The target is a BolA-like protein from Protostomia.

Target sequence: MQAAIENKLKSLNPAHLDIKDFSDGCGAKFDVFIVSDVFNGKPLLERHRMVNGILSEEIPSIHALTLKTWTTSQWKSSMTSC

Starting minibinder sequence: NYKYKYIFVIYFRRKDEFKIYLSKDGKNLEFFSDISGVGFDDVVEFWEEFANIYGLRMIVRIQ

Predicted structure:
Amino acid sequence: MQAAIENKLKSLNPAHLDIKDFSDGCGAKFDVFIVSDVFNGKPLLERHRMVNGILSEEIPSIHALTLKTWTTSQWKSSMTSC
Amino acid sequence: NYKYKYIFVIYFRRKDEFKIYLSKDGKNLEFFSDISGVGFDDVVEFWEEFANIYGLRMIVRIQ
Repeated sequence: MQAAIENKLKSLNPAHLDIKDFSDGCGAKFDVFIVSDVFNGKPLLERHRMVNGILSEEIPSIHALTLKTWTTSQWKSSMTSC
Repeated sequence: NYKYKYIFVIYFRRKDEFKIYLSKDGKNLEFFSDISGVGFDDVVEFWEEFANIYGLRMIVRIQ
């Protein structure tokens, strides 16, 4: 499941992609952190729609999916912290 | 063959956050996702679209 999600999200040309798998005996659970220039100029929920559309085949098998969808500018700003 | 029948969109006013739960029976809720910093109407519209795609009954609550 994680590899399929990772491969499909590559279509967004991510500068960074981090998928944390919290799956247990109750099912598939993922936190997705994706950084891409394709999110530039898009409101947050539009970014989430893009991701959900790409993962439409996987979502019925996922018990929890939390998204963090940043632009490269947002990611660079976060790196100025110690 | 989606096992859930309900989606609960719950807005927590004090934290200004939404928590999204799925349910098979409308009583037992399983955490699915969350989001913050987005307008109430936009979040409801987004999850209503999700509910329509997956054949879920949407229930909206404010805490």

The structures and binding effects described here may be plausible, but all are computed, not measured.

## Design 1: positions 46 and 54

Phe46 to Met with Tyr54 to Ile in the binder: likely a far poorer binder than the starting sequence, which remains the template (the best design so far). In the binder's helix, Phe46 lies against target Leu45, His48 and Arg49, while Tyr54 covers target Ile59 and Pro60. With both rings replaced, no reliable bound arrangement emerges. Lost aromatic packing is a reasonable explanation, though neither mutation can be singled out.

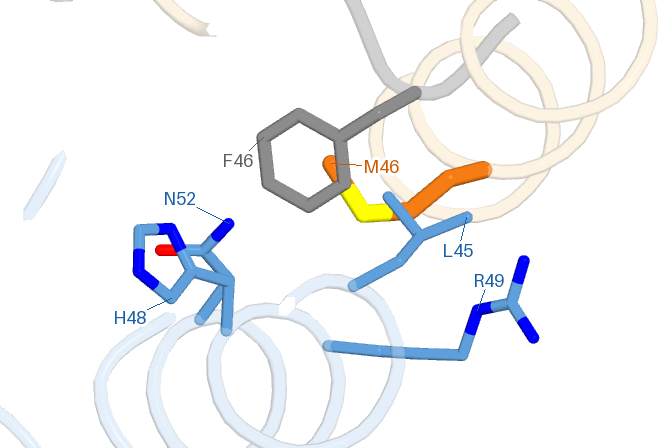
Binder Phe46 to Met, with the old side chain gray, the new one orange, and target Leu45, His48, Arg49 and Asn52 blue. In every panel, a dashed line is a polar contact in that particular model; the text counts only contacts that most of the models share.

## Design 2: position 34

All told, the Asp34 to Val variant is predicted to bind the target much as the template does. This binder strand position only grazes target Thr66 with either side chain, so swapping a charge for a small hydrophobic group seems to matter little. The template stays.

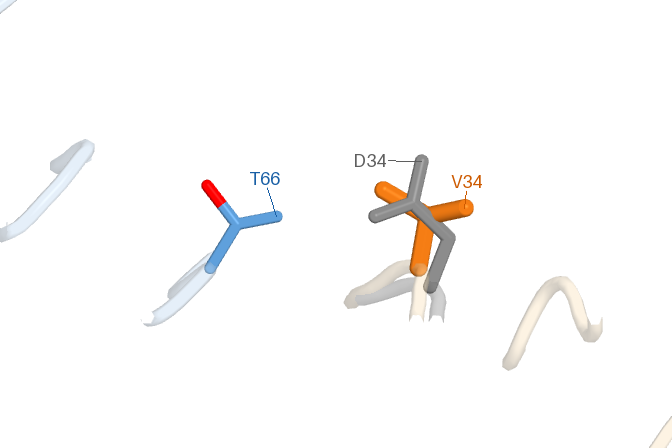
Binder Asp34 to Val beside target Thr66.

## Design 3: positions 34 and 36

Here Asp34 to Arg and Ser36 to Thr are examined. Predicted binding is essentially unaffected, and neither is kept. Before and after, binder residue 34 just brushes target Thr66, and residue 36 does the same with target Leu44. Even a charge reversal appears tolerable on this fringe of the interface.

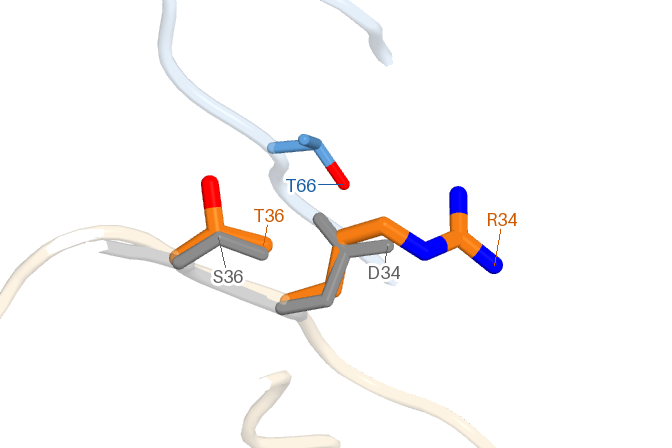
Binder Asp34 to Arg and Ser36 to Thr, with target Thr66.

## Design 4: positions 32 and 34

For the variant with Phe32 to Tyr and Asp34 to Val, the computed strength of binding grows, and it becomes the template. Like the phenylalanine, Tyr32 rests on target His63, Ala64 and Leu65 and makes a backbone-to-backbone hydrogen bond with Leu65. Val34 still skims target Thr66, while binder Ile35 loses its contact with target Leu45.

Since Val34 alone changes little, the gain probably comes from Tyr32 or from the pairing. The contacts do not show why the added hydroxyl would help.

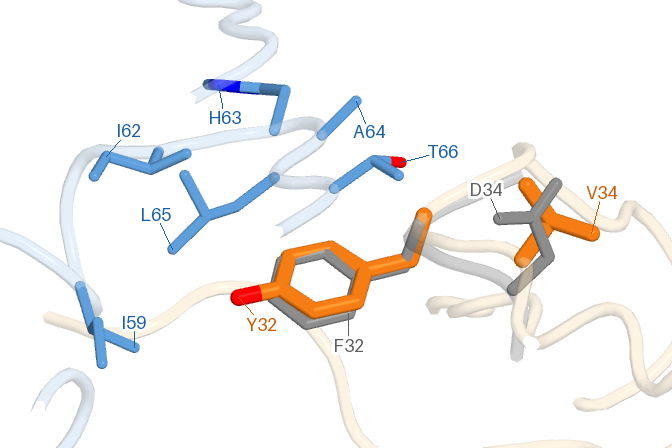
Binder Phe32 to Tyr and Asp34 to Val, with target Ile59, Ile62, His63, Ala64, Leu65 and Thr66.

## Design 5: position 50

After Phe50 to Met, the binder is expected to hold the target far more loosely than the template does. Phe50 presses against target Ile59, whereas the methionine variant cannot be placed on the target with confidence. Methionine is hydrophobic too, so the site may need the broad, rigid face of a ring. Phe50 stays.

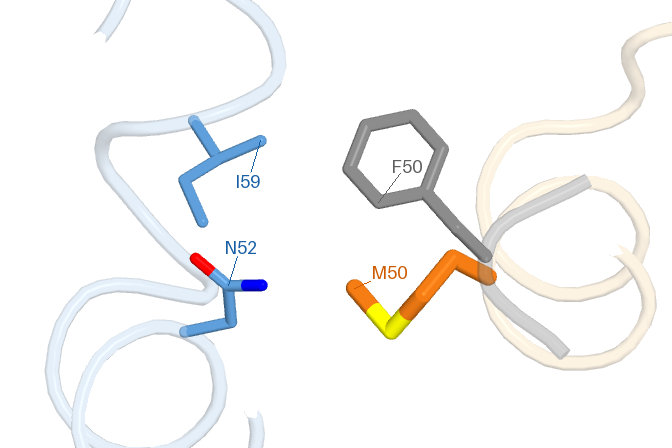
Binder Phe50 to Met near target Asn52 and Ile59.

## Design 6: position 54

Tyr54 to Lys in the binder: likely a much poorer binder than the template, so it is dropped. The tyrosine covers target Ile59 and Pro60, and with lysine there is no dependable model of the complex. A flexible chain ending in a charge is presumably a bad partner for two nonpolar side chains.

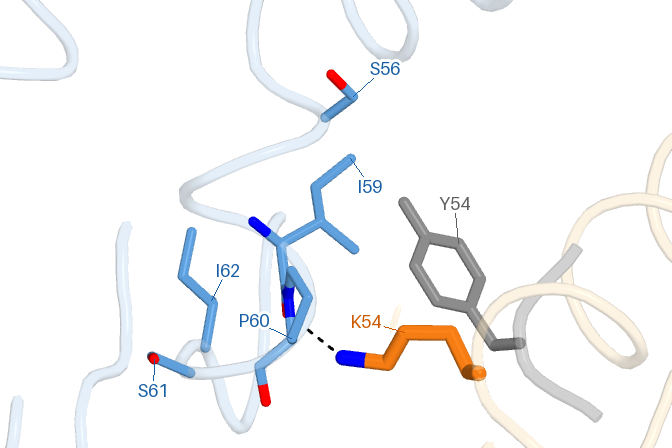
Binder Tyr54 to Lys, with target Ser56, Ile59, Pro60, Ser61 and Ile62.

## Design 7: positions 30 and 46

Overall, the variant with Glu30 to Val and Phe46 to Tyr is predicted to bind much more weakly, and the template stands. Binder residue 30 gives up a faint contact with target His63. Tyr46 keeps the packing against target Leu45, His48 and Arg49 and even adds a hydrogen bond to target Asn52.

These contacts do not explain so large a drop. The hydroxyl might cost more to strip of water than its bond repays, but Val30 could also be responsible.

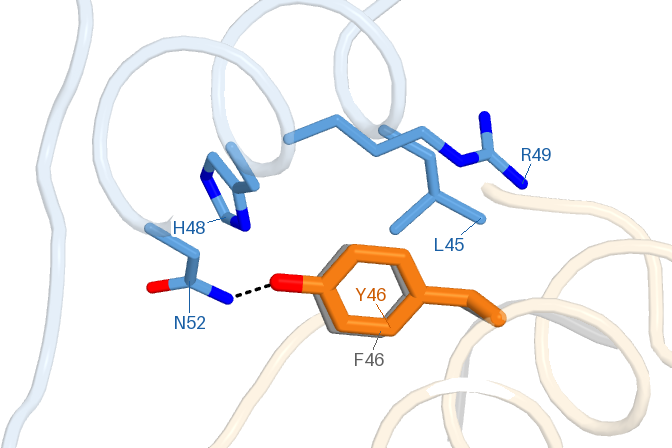
Binder Phe46 to Tyr among target Leu45, His48, Arg49 and Asn52.

## Design 8: position 43

Here Val43 to Tyr is examined. Modelled binding is greatly diminished, and valine is retained. Val43 scarcely reaches target Leu45, while the tyrosine packs against it, so more contact does not guarantee a better design. The ring may be too bulky for the binder's helix to settle well against the target.

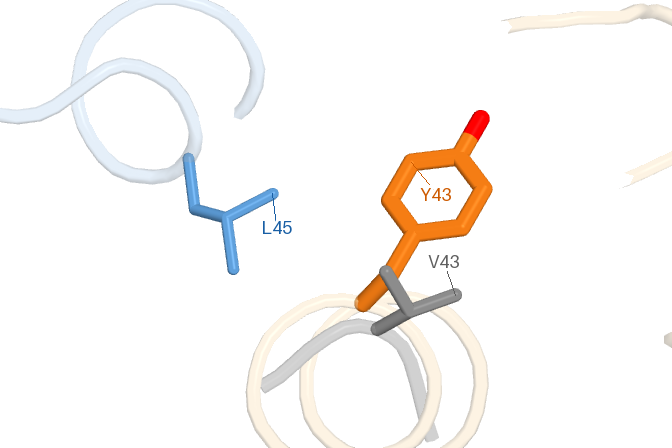
Binder Val43 to Tyr beside target Leu45.

## Design 9: positions 4 and 48

For the variant with Tyr4 to Phe and Glu48 to Arg, the predicted strength of binding persists, and the template is unchanged. Either ring at binder position 4 leans on target His63, suggesting that the hydroxyl is dispensable. Binder residue 48 makes no lasting contact with the target, whichever charge it carries.

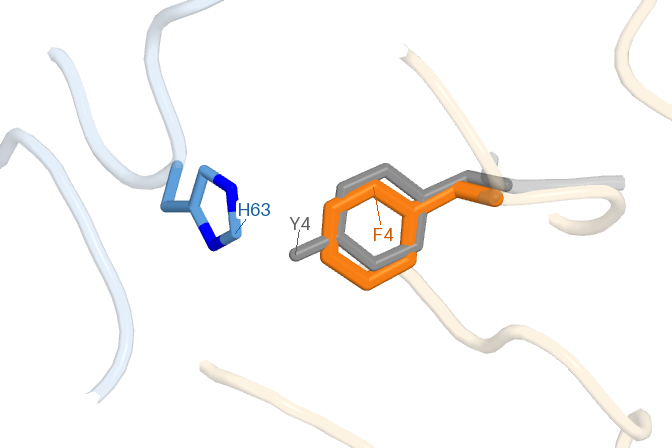
Binder Tyr4 to Phe beside target His63.

## Design 10: positions 4 and 46

After Tyr4 to Phe and Phe46 to Leu, the binder's modelled grip is far looser than the template's, so the pair is set aside. Leu46 still meets target Leu45 and His48 but misses target Arg49, and Phe4 no longer stays against target His63. Because Phe4 is tolerated in design 9, suspicion falls on leucine's shorter reach, although that mutation is not tested alone.

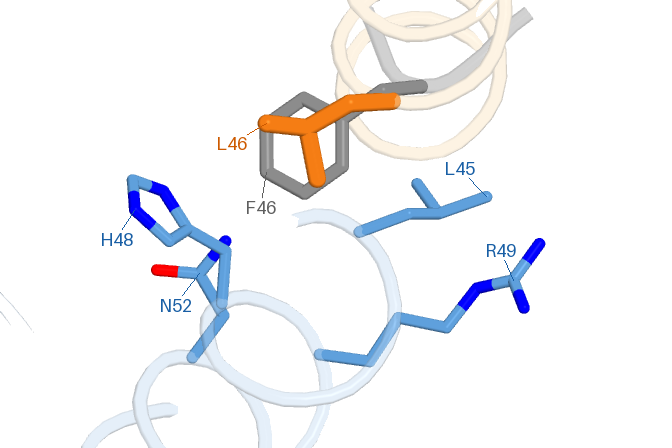
Binder Phe46 to Leu, with target Leu45, His48, Arg49 and Asn52.

## Design 11: position 31

Phe31 to Ile in the binder: likely a poorer binder than the template, and not carried forward. Phe31 lightly touches target His63, Ala64 and Thr66, and isoleucine loses the touch on Thr66. That is a thin explanation, and the ring may also help support the binder's own strand.

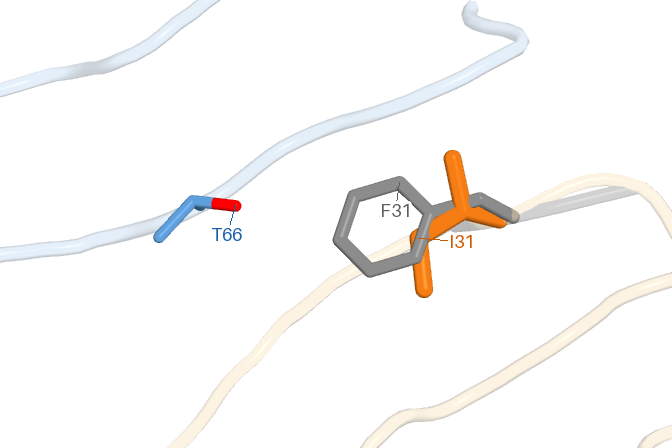
Binder Phe31 to Ile near target Thr66.

## Design 12: positions 3 and 49

Taken together, Lys3 to Ser and Glu49 to Gln are predicted to make binding much weaker, and both are discarded. In the template, binder Lys3 has no stable target contact, but binder Glu49 forms a salt bridge with target Arg49. The variant's position on the target is uncertain. Neutral glutamine cannot supply that charge pairing, which is the likelier cause, though Ser3 may contribute.

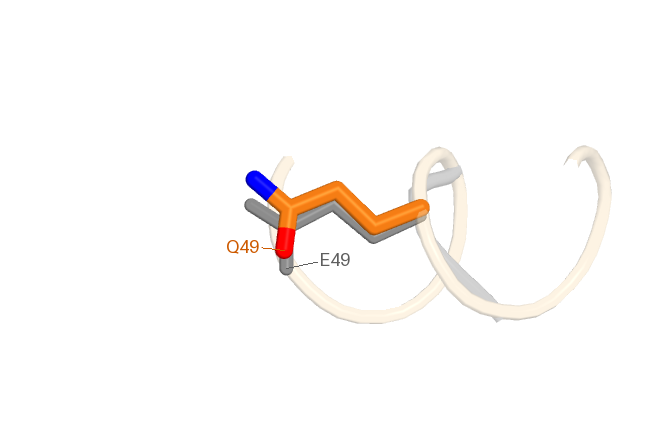
Binder Glu49 to Gln, with the old binder laid onto the new pose.

## Design 13: position 43

Here the mutation is Val43 to Ile. Computed binding is about the same, so the template keeps valine. The extra methyl group turns a marginal contact with target Leu45 into real packing, without evident benefit. Compared with tyrosine in design 8, this suggests room for a little more bulk, but not a lot.

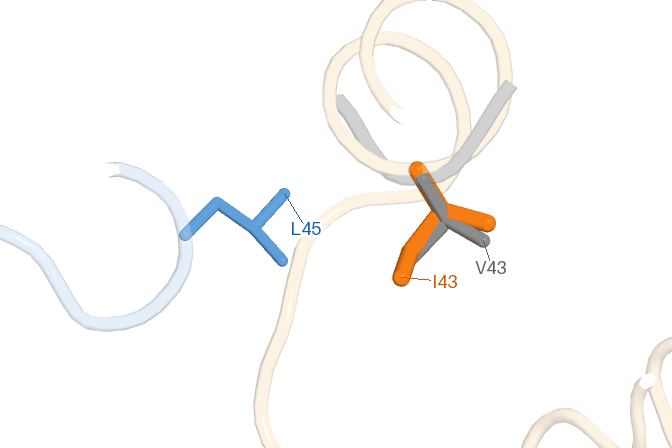
Binder Val43 to Ile beside target Leu45.

## Design 14: positions 31 and 46

For the variant with Phe31 to Asn and Phe46 to Ser, the expected strength of binding shrinks sharply, and the template stays. No convincing complex is found. Small polar groups replace both the ring that skims target His63, Ala64 and Thr66 and the ring that sits on target Leu45, His48 and Arg49. Either loss of nonpolar surface could contribute.

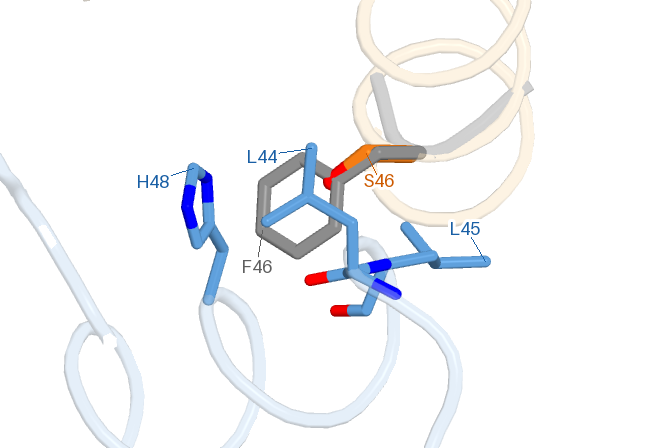
Binder Phe46 to Ser, with the old binder laid onto the new pose near target Leu44, Leu45 and His48.

## Design 15: position 2

After Tyr2 to Met, the binder is predicted to hold the target more tightly, and this design becomes the template. Tyr2, in a binder loop, rests on target Pro60, whereas Met2 finds no consistent partner on the target. Binder Tyr32 also stops packing against target Leu65. The contacts therefore do not account for the gain, though the loop may sit more comfortably without the ring.

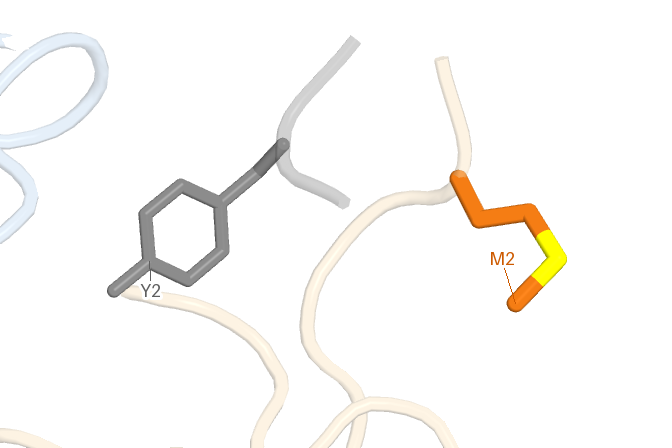
Binder Tyr2 to Met, with the old binder superimposed on the new pose.

## Design 16: positions 4 and 43

Tyr4 to Phe with Val43 to Ala in the binder: likely a better binder than the template, and both are carried forward. Phe4 keeps the contact with target His63, Ala43 grazes target Leu45 as valine does, and binder Tyr32 regains its packing against target Leu65.

A smaller residue at 43 may let the surfaces settle together, which would fit the neutral isoleucine and the unfavorable tyrosine. Neither mutation is tested alone, however, so the credit belongs to the pair.

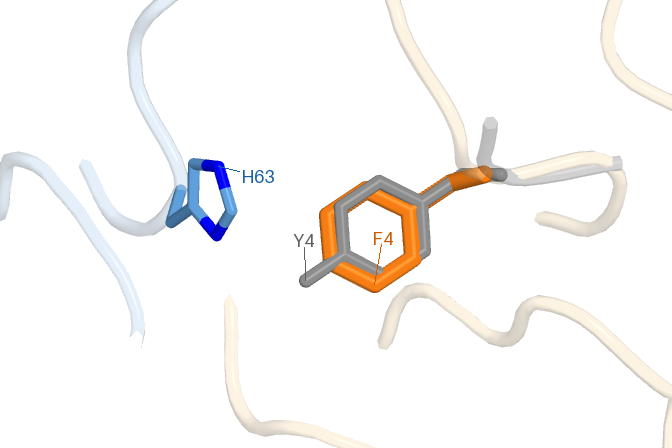
Binder Tyr4 to Phe next to target His63.

## Design 17: positions 46 and 49

All told, the variant with Phe46 to Trp and Glu49 to Arg is predicted to bind far more weakly, and it is not adopted. It yields no trustworthy bound structure. Tryptophan may be too large for the place Phe46 fills against target Leu45, His48 and Arg49. The new binder arginine also puts a positive charge where target Arg49 has a negative partner in the template. Either could be enough.

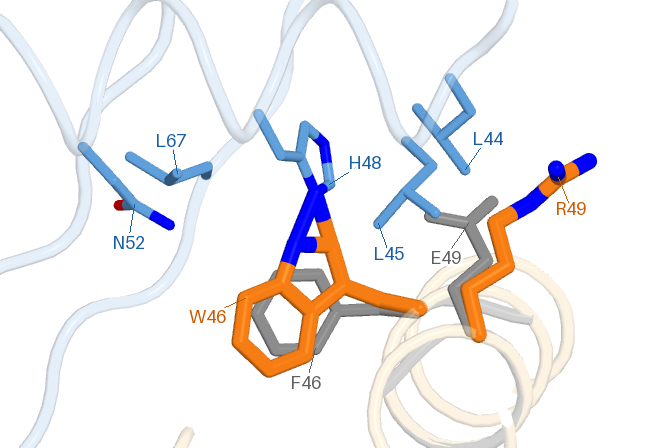
Binder Phe46 to Trp and Glu49 to Arg, with the old binder laid onto the new pose near target Leu44, Leu45, His48, Asn52 and Leu67.

## Design 18: positions 35 and 42

Here Ile35 to Leu and Asp42 to Phe are examined. Predicted binding is severely diminished, and the template is kept. Binder Ile35 nestles against target Leu44 and His48, while Asp42 only just reaches target Leu45. The variant has no well-defined placement, so any reason is tentative: leucine's different branching may spoil the fit, or the new ring may crowd target Leu45.

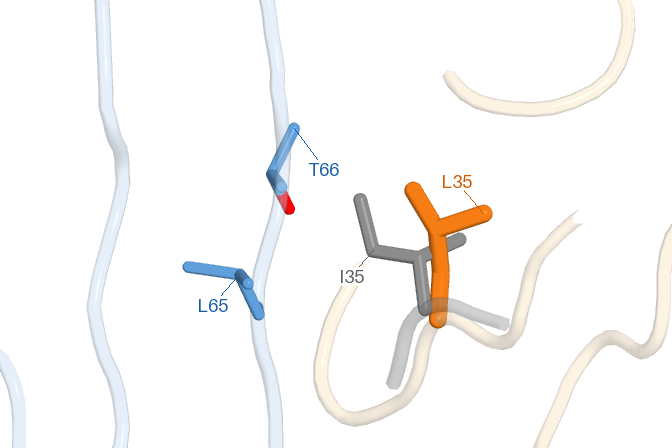
Binder Ile35 to Leu, with the old binder laid onto the new pose near target Leu65 and Thr66.

## What this target wants

The best of the series is design 16, which is predicted to bind far better than the start. It carries Tyr2 to Met, Tyr4 to Phe, Phe32 to Tyr, Asp34 to Val and Val43 to Ala.

Final sequence: NMKFKYIFVIYFRRKDEFKIYLSKDGKNLEFYSVISGVGFDDAVEFWEEFANIYGLRMIVRIQ

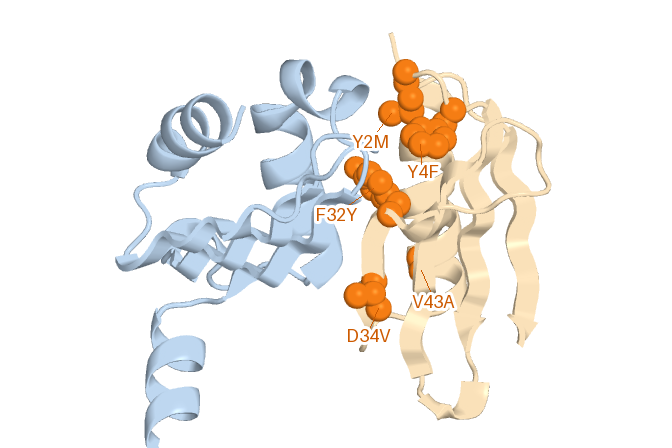
The whole final complex, with the target pale blue, the binder pale orange, and side chains that differ from the start as orange spheres.

The predictions favor a binder that pairs a strand with the target's strand and lays an aromatic helix face alongside it. On the binder strand, Tyr32 and Ser33 hydrogen-bond to the backbone of target Leu65, and the Tyr32 ring covers target His63, Ala64 and Leu65. Binder Phe4 adds a second ring at that histidine. Branched hydrophobic residues meet the target's helix, with binder Ile35 on target Leu44 and His48, and binder Val38 on target Leu44 and Leu45.

On the binder helix, the predictions favor phenylalanine at 46 against target Leu45, His48 and Arg49, and an acidic residue at 49 to pair with that arginine. Every design that changes either position fares far worse, though always with a second mutation present. The evidence is more direct for the rings of binder Phe50 and Tyr54, over the target's Ile59 and Pro60 patch, where methionine at 50 or lysine at 54 alone causes a large predicted loss.

Around the edge, the predictions favor methionine at binder position 2, phenylalanine at 31 and a small side chain at 43, while 34, 36 and 48 tolerate the changes tried. They argue against removing the helix's interface rings, neutralizing or reversing its salt bridge, or putting a bulky ring at 43 beside target Leu45.